User: The target is a LysR family transcriptional regulator from Enterobacterales.

Target sequence: MLANLEVKWLYDVIALEESRSFTLAAKARNISQSSFSRRIQSLEASLGFSIFDRSANPLQLTNRGKIFVGYARNMLDDMDFSDQPY

Starting nanobody, numbered sequentially along the chain: QVQLVESGGGLVQAGGSLRLSCAASGFTYPIRFMYWYRQAPGKEREWVAAILLERGVAEYADSVKGRFTISRDNAKNTVYLQMNSLKPEDTAVYYCYVNQRGEYWGQGTQVTVSA

Predicted starting complex, target first:
Amino acid sequence: MLANLEVKWLYDVIALEESRSFTLAAKARNISQSSFSRRIQSLEASLGFSIFDRSANPLQLTNRGKIFVGYARNMLDDMDFSDQPY
Amino acid sequence: QVQLVESGGGLVQAGGSLRLSCAASGFTYPIRFMYWYRQAPGKEREWVAAILLERGVAEYADSVKGRFTISRDNAKNTVYLQMNSLKPEDTAVYYCYVNQRGEYWGQGTQVTVSA
Repeated sequence: MLANLEVKWLYDVIALEESRSFTLAAKARNISQSSFSRRIQSLEASLGFSIFDRSANPLQLTNRGKIFVGYARNMLDDMDFSDQPY
Repeated sequence: QVQLVESGGGLVQAGGSLRLSCAASGFTYPIRFMYWYRQAPGKEREWVAAILLERGVAEYADSVKGRFTISRDNAKNTVYLQMNSLKPEDTAVYYCYVNQRGEYWGQGTQVTVSA
């Protein structure tokens, strides 16, 4: 279930969607590729569905992944917006 | 109005070199990743190279490793693709691409490698 959804997972997913590469996304997130991969796998396990189609080259989103990434972008944009002084 | 503009394409003999440029303009946010794709006649568009602009870290398709180099000039929002040891199978339209808050493609630049 989603009891421990973390903001870092949203940034991870966006970096991976943008780069289409586990290696480049991990570099962008300043962690090892193996740690990055485990964080993505943990998120997908918590959601109960895959976000990324790893069989595609370059990496692609699943249909549910497209929906999730859309919400992730909106949530992050709203958080950045709310950090500003009124 | 976001724009990606490629240049530097042309006709070259096998074994030759070309340098492509892609200038990005109109983005209101820092671009994180930039890509080169190509599309040969009758084939699907394929990925060639990508770069993480902040760090300058690059990745390449196996078919171009050792022959192509992607680089950037962040002050000009420009990436380059240096193509050496060109082969006839490198003949394609080369596209610059950004996938960040939307997908943005350049119009492409033709590269033709004669035998």

Model: None of these binders has been made or assayed, so every structure and outcome is a prediction.

User: What would you expect from threonine in place of the binder's Val57 and tyrosine in place of its Glu103?

Model: Expect much weaker binding than the starting design. Val57 in CDR2 rests against target Leu24, and Glu103 in CDR3 forms a salt bridge with target Arg20. The variant has no reliable pose. Added polarity beside the leucine or the lost charge could be responsible.

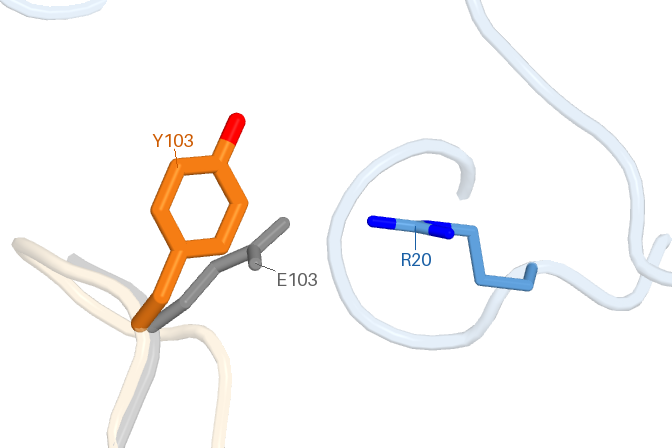
Tyrosine in place of Glu103, overlaid on the earlier pose near target Arg20, with the old side chain gray, the new one orange and the target blue. Here and below, any dashes link polar atoms that lie close in one sampled model; only those that persist from model to model count as bonds in the text.

User: Is threonine in place of Arg32 predicted to bind better or worse?

Model: Worse; predicted binding drops. Arg32 in CDR1 pairs with target Glu18. Short, neutral threonine cannot supply that salt bridge, which may be why the variant cannot be placed confidently.

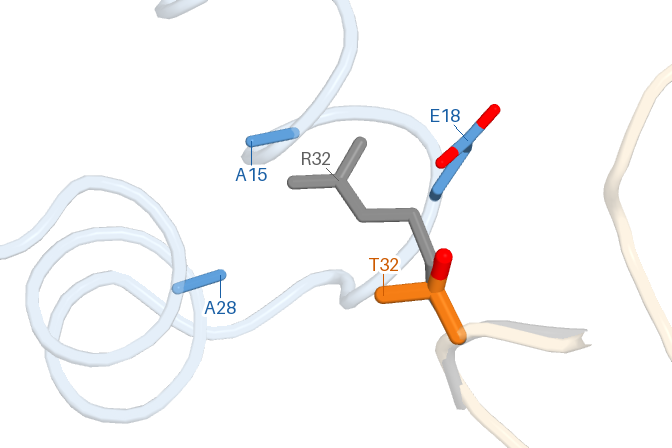
Threonine in place of Arg32, with target Ala15, Glu18 and Ala28.

User: Is complex formation favoured by aspartate in place of Asn99?

Model: Strongly disfavoured, in the prediction. Asn99 in CDR3 hydrogen-bonds to target Glu17, including its backbone. Aspartate lacks the amide donor and probably repels the glutamate, though no dependable pose shows this.

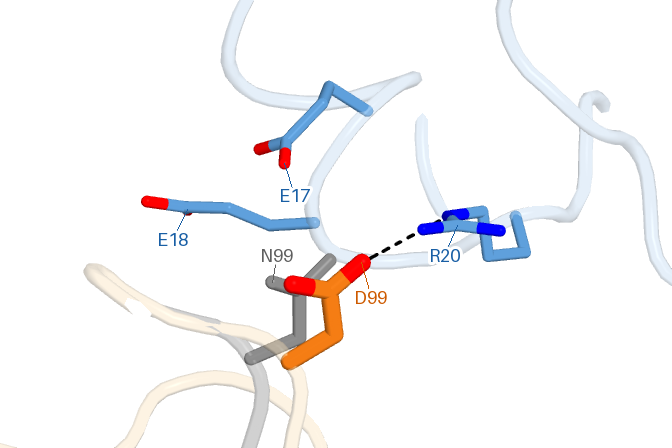
Aspartate in place of Asn99, with target Glu17, Glu18 and Arg20.

User: Does glutamate in place of Tyr97 make the modelled binding tighter or looser?

Model: Neither; predicted affinity is about the same. Tyr97 in CDR3 only grazes target Arg20, whereas glutamate forms a salt bridge with it. Binder Tyr37 and Asn99 also gain contact with that arginine. The cost of taking charges out of water may cancel the benefit. The starting design remains the current lead.

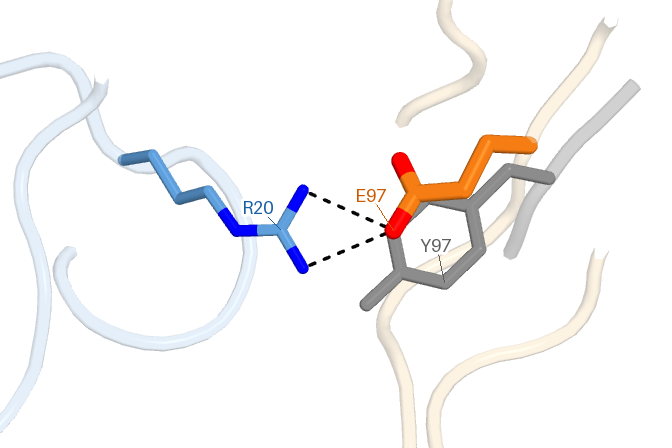
Glutamate in place of Tyr97, with target Arg20.

User: What should I expect from glutamate in place of Arg55?

Model: Expect roughly unchanged binding, so it is not kept. Arg55 in CDR2 hydrogen-bonds to target Asn30 and the backbone of target Lys27, while glutamate hardly reaches either. Those bonds appear dispensable.

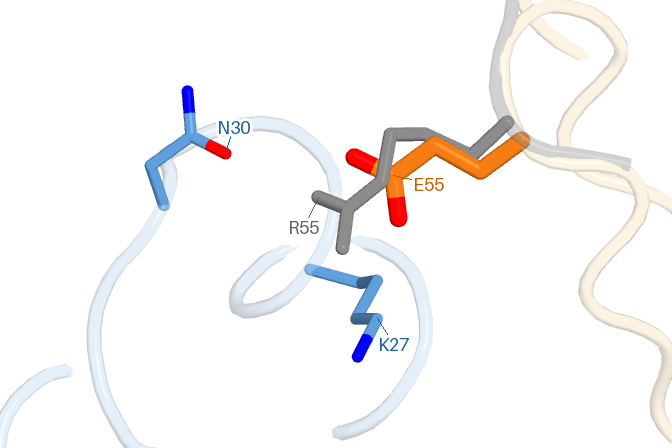
Glutamate in place of Arg55, with target Lys27 and Asn30.

User: I'm considering ordering lysine in place of Thr28 with leucine in place of Arg55. Better or worse?

Model: Better; predicted binding improves, and this becomes the current lead. Leu55 gives up the hydrogen bonds and lies against target Lys27, whose long hydrocarbon stem may suit a nonpolar neighbour. Binder position 28 in CDR1 has no lasting target contact before or after. The leucine offers the visible explanation, but neither change is tried alone.

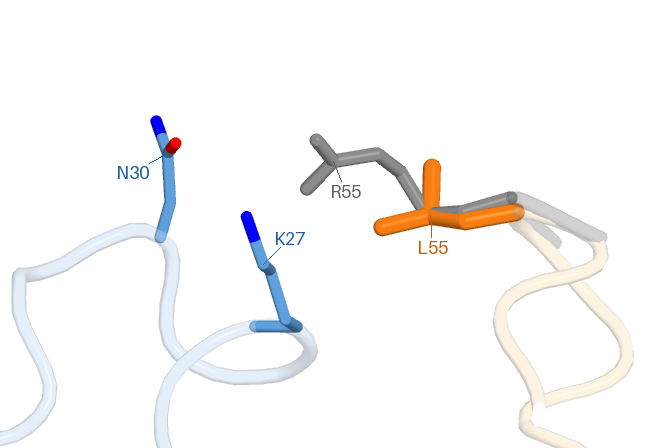
Leucine in place of Arg55, with target Lys27 and Asn30.

User: On that lead, does arginine in place of Leu52 favour the complex?

Model: It is predicted to disfavour it heavily. Leu52 in CDR2 nestles against target Lys27 and Ala28. The variant's placement is uncertain, but a long, positive side chain plausibly fits badly beside a lysine and a small nonpolar residue.

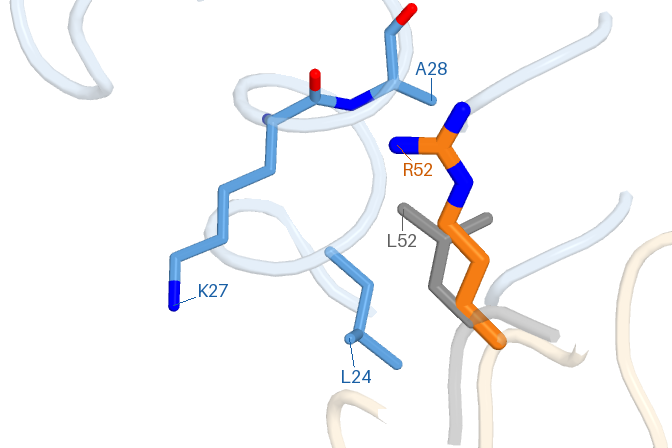
Arginine in place of Leu52, with target Leu24, Lys27 and Ala28.

User: Relative to the current lead, is valine in place of Arg32 modelled as tighter or looser?

Model: Looser, by prediction. Valine loses the salt bridge to target Glu18 and meets target Pro85 and Tyr86 instead. Binder Tyr29 and Phe33 also gain contact with target Ser82 and Tyr86, respectively. This new packing apparently cannot replace the charge pair.

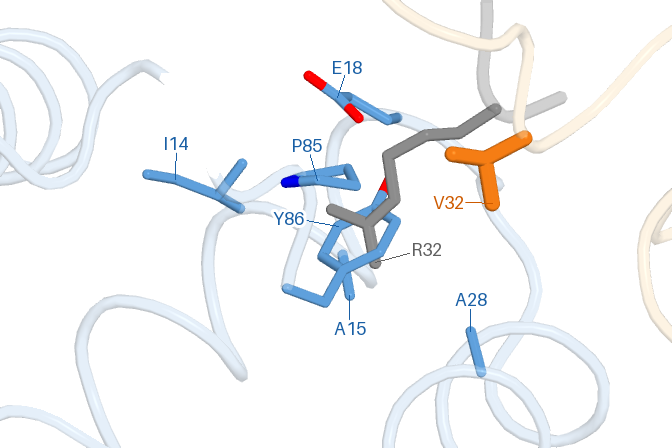
Valine in place of Arg32, with target Glu18, Pro85 and Tyr86.

User: What would methionine in place of Tyr29 and asparagine in place of Glu59 do?

Model: Expect much weaker binding. Glu59 in CDR2 hydrogen-bonds to target Ser21 and Thr23 and leans on target Leu24; asparagine retains only the leucine contact. Met29 in CDR1 reaches target Tyr86, where the original tyrosine had no consistent partner. Losing a carboxylate suited to those hydroxyls is a likely cause, though this round does not isolate it.

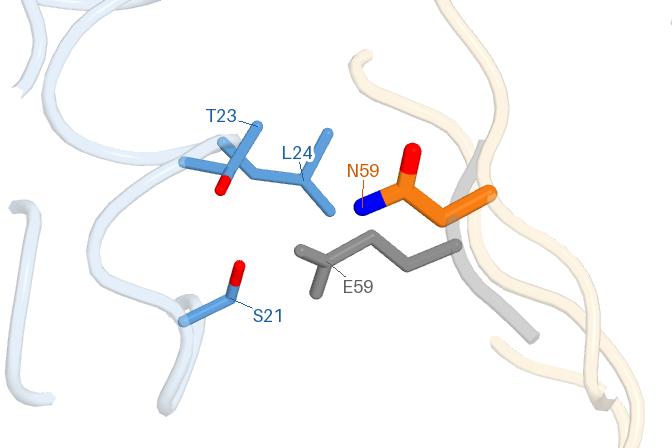
Asparagine in place of Glu59, with target Ser21, Thr23 and Leu24.

User: Would tyrosine in place of both Glu59 and Asn99 be a better or worse variant to order?

Model: Far worse; computed binding falls sharply. Glu59 holds target Ser21 and Thr23, and Asn99 holds target Glu17. Bulky rings may disrupt either polar site, but no trustworthy pose emerges to say which.

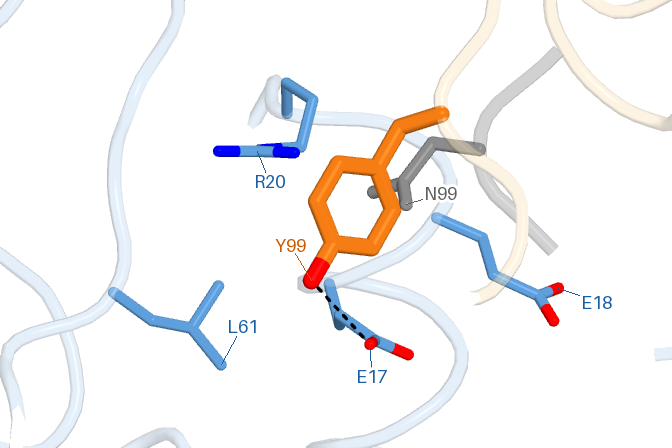
Tyrosine in place of Asn99, with target Glu17, Glu18 and Arg20.

User: Is the complex favoured by asparagine in place of Phe33 with isoleucine in place of Arg101?

Model: The prediction strongly disfavours it. Phe33 in CDR1 covers target Glu18, Ser19, Leu24 and Ala28. Arg101 in CDR3 forms a salt bridge with target Asp77 and lies against target Arg73 despite their like charges. The variant finds no convincing pose, perhaps through losing the ring, the charge or both.

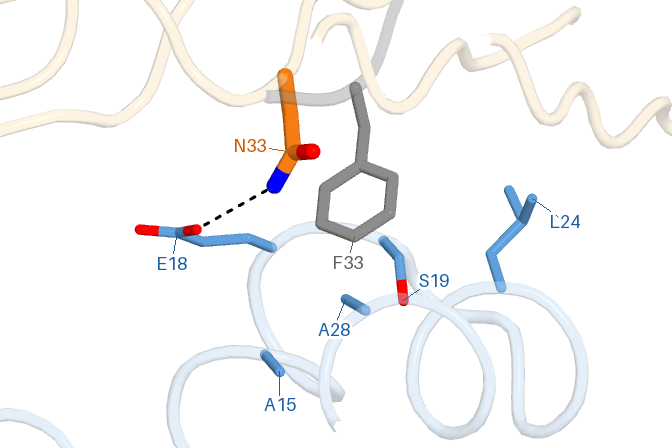
Asparagine in place of Phe33, with target Glu18, Ser19, Leu24 and Ala28.

User: Is serine in place of Tyr35 predicted to be tighter or looser?

Model: Tighter in the model, and it joins Lys28 and Leu55 in the current lead. Tyr35 in CDR1 hydrogen-bonds to the backbone of target Glu18, Ser19 and Arg20 and presses against that loop. Serine makes no persistent target contact, so the contacts do not explain the gain. A smaller residue might let its neighbours settle more comfortably.

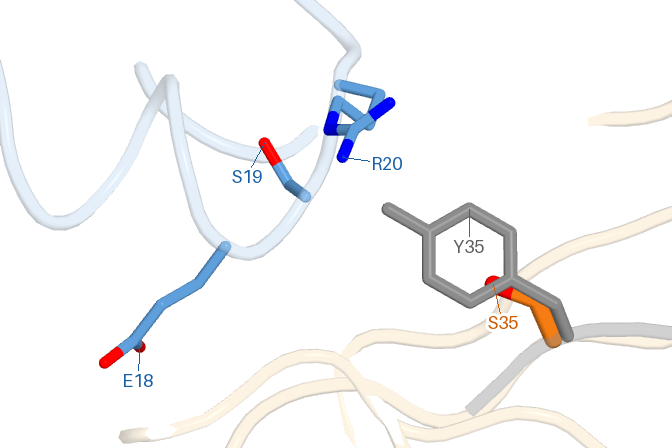
Serine in place of Tyr35, with target Glu18, Ser19 and Arg20.

User: What would you expect from aspartate in place of Arg32 on this lead?

Model: Expect far weaker binding. The salt bridge gives way to a negative charge near target Glu18, and the binder shifts. Repulsion could explain why this costs more than threonine or valine does on earlier leads.

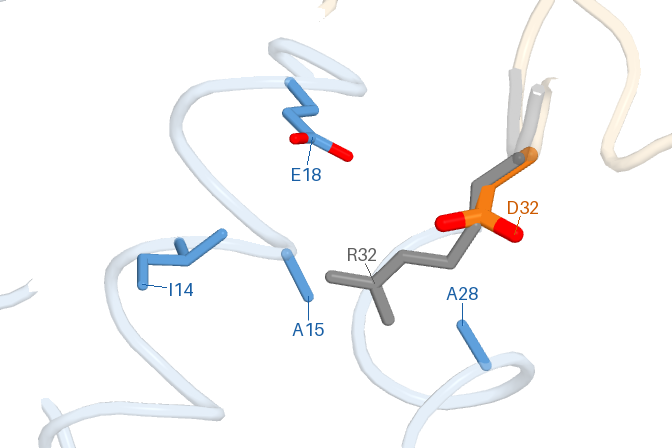
Aspartate in place of Arg32, with target Ile14, Ala15, Glu18 and Ala28.

User: Suppose I order lysine in place of both Ile31 and Arg32. Better or worse?

Model: Much worse for predicted binding. Position 31 in CDR1 has no regular target partner either way. Lys32 only brushes target Glu18, and the pose moves. Positive charge alone may not substitute for arginine's reach and forked tip, although Lys31 could also contribute.

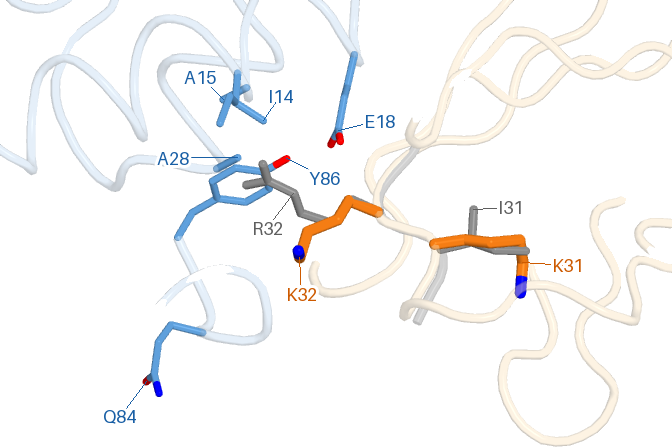
Lysine in place of Ile31 and Arg32, with target Glu18, Gln84 and Tyr86.

User: Do serine in place of Pro30 and arginine in place of Val57 favour complex formation?

Model: They are computed to disfavour it greatly. Position 30 in CDR1 makes no stable target contact in either form. Arg57 trades valine's contact with target Leu24 for one with the similarly charged target Lys27, and binder Glu59 loses its hydrogen bond to target Ser21. Repulsion is plausible, but removing proline might also loosen CDR1.

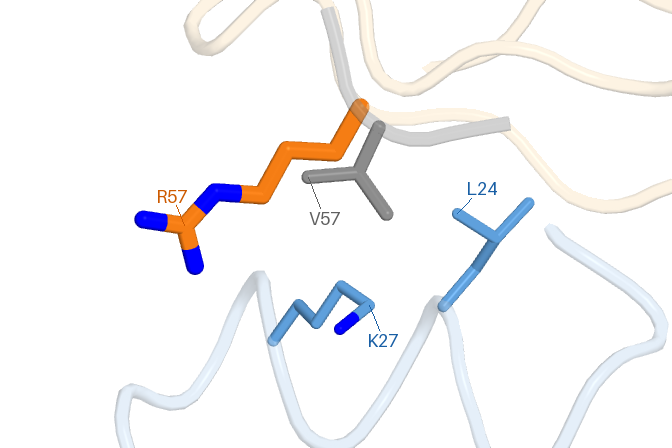
Arginine in place of Val57, with target Leu24 and Lys27.

User: With phenylalanine in place of Pro30 and serine in place of Glu103, is modelled binding tighter or looser?

Model: Looser, the prediction says. Phe30, like proline, finds no steady partner, and Ser103 gives up the salt bridge to target Arg20. Both rounds that remove Glu103 fare poorly, suggesting its charge matters, though each includes another change.

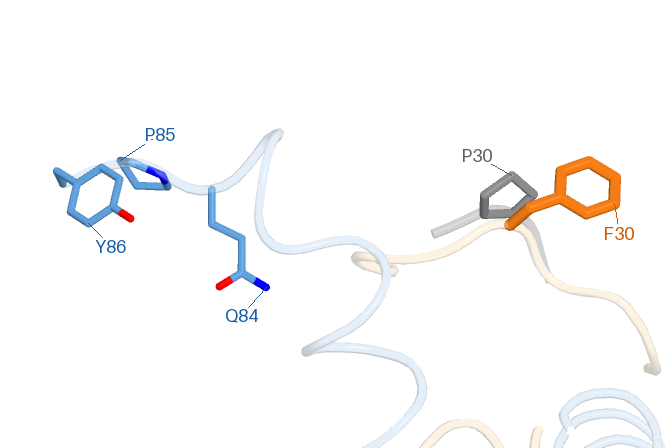
Phenylalanine in place of Pro30, with target Gln84, Pro85 and Tyr86.

User: Which design comes out best overall?

Model: The one carrying Lys28, Ser35 and Leu55. It is predicted to bind far better than the start, with moderate confidence in its interface.

Final sequence: QVQLVESGGGLVQAGGSLRLSCAASGFKYPIRFMSWYRQAPGKEREWVAAILLELGVAEYADSVKGRFTISRDNAKNTVYLQMNSLKPEDTAVYYCYVNQRGEYWGQGTQVTVSA

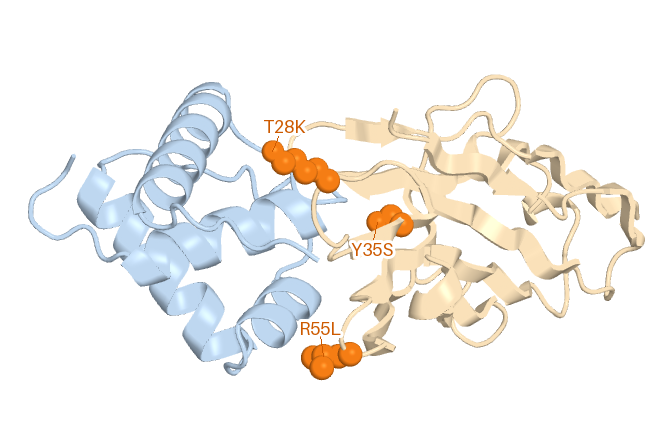
The final complex, with the target pale blue, the binder pale orange and the side chains that differ from the start as orange spheres.

User: What does this target want from a binder?

Model: The predictions favour arginine at binder position 32 facing target Glu18, a neutral amide at 99 facing target Glu17, and leucine at 52 against target Lys27 and Ala28. Single changes support each of these.

Paired changes suggest, less firmly, keeping aromatic Phe33 and nonpolar Val57 against target Leu24, Glu59 by target Ser21, Arg101 by target Asp77 and Glu103 by target Arg20. Small serine is preferred to tyrosine at binder position 35, and leucine at 55 is favoured in company with Lys28.

The predictions argue against replacing Arg32, putting acids at binder positions 32 or 99 beside the target's glutamates, or putting arginine at 52 or 57 near target Lys27. Extra polar contacts are no guarantee either: a new salt bridge from position 97 brings no predicted gain, while the hydrogen bonds of Tyr35 and Arg55 can be spared.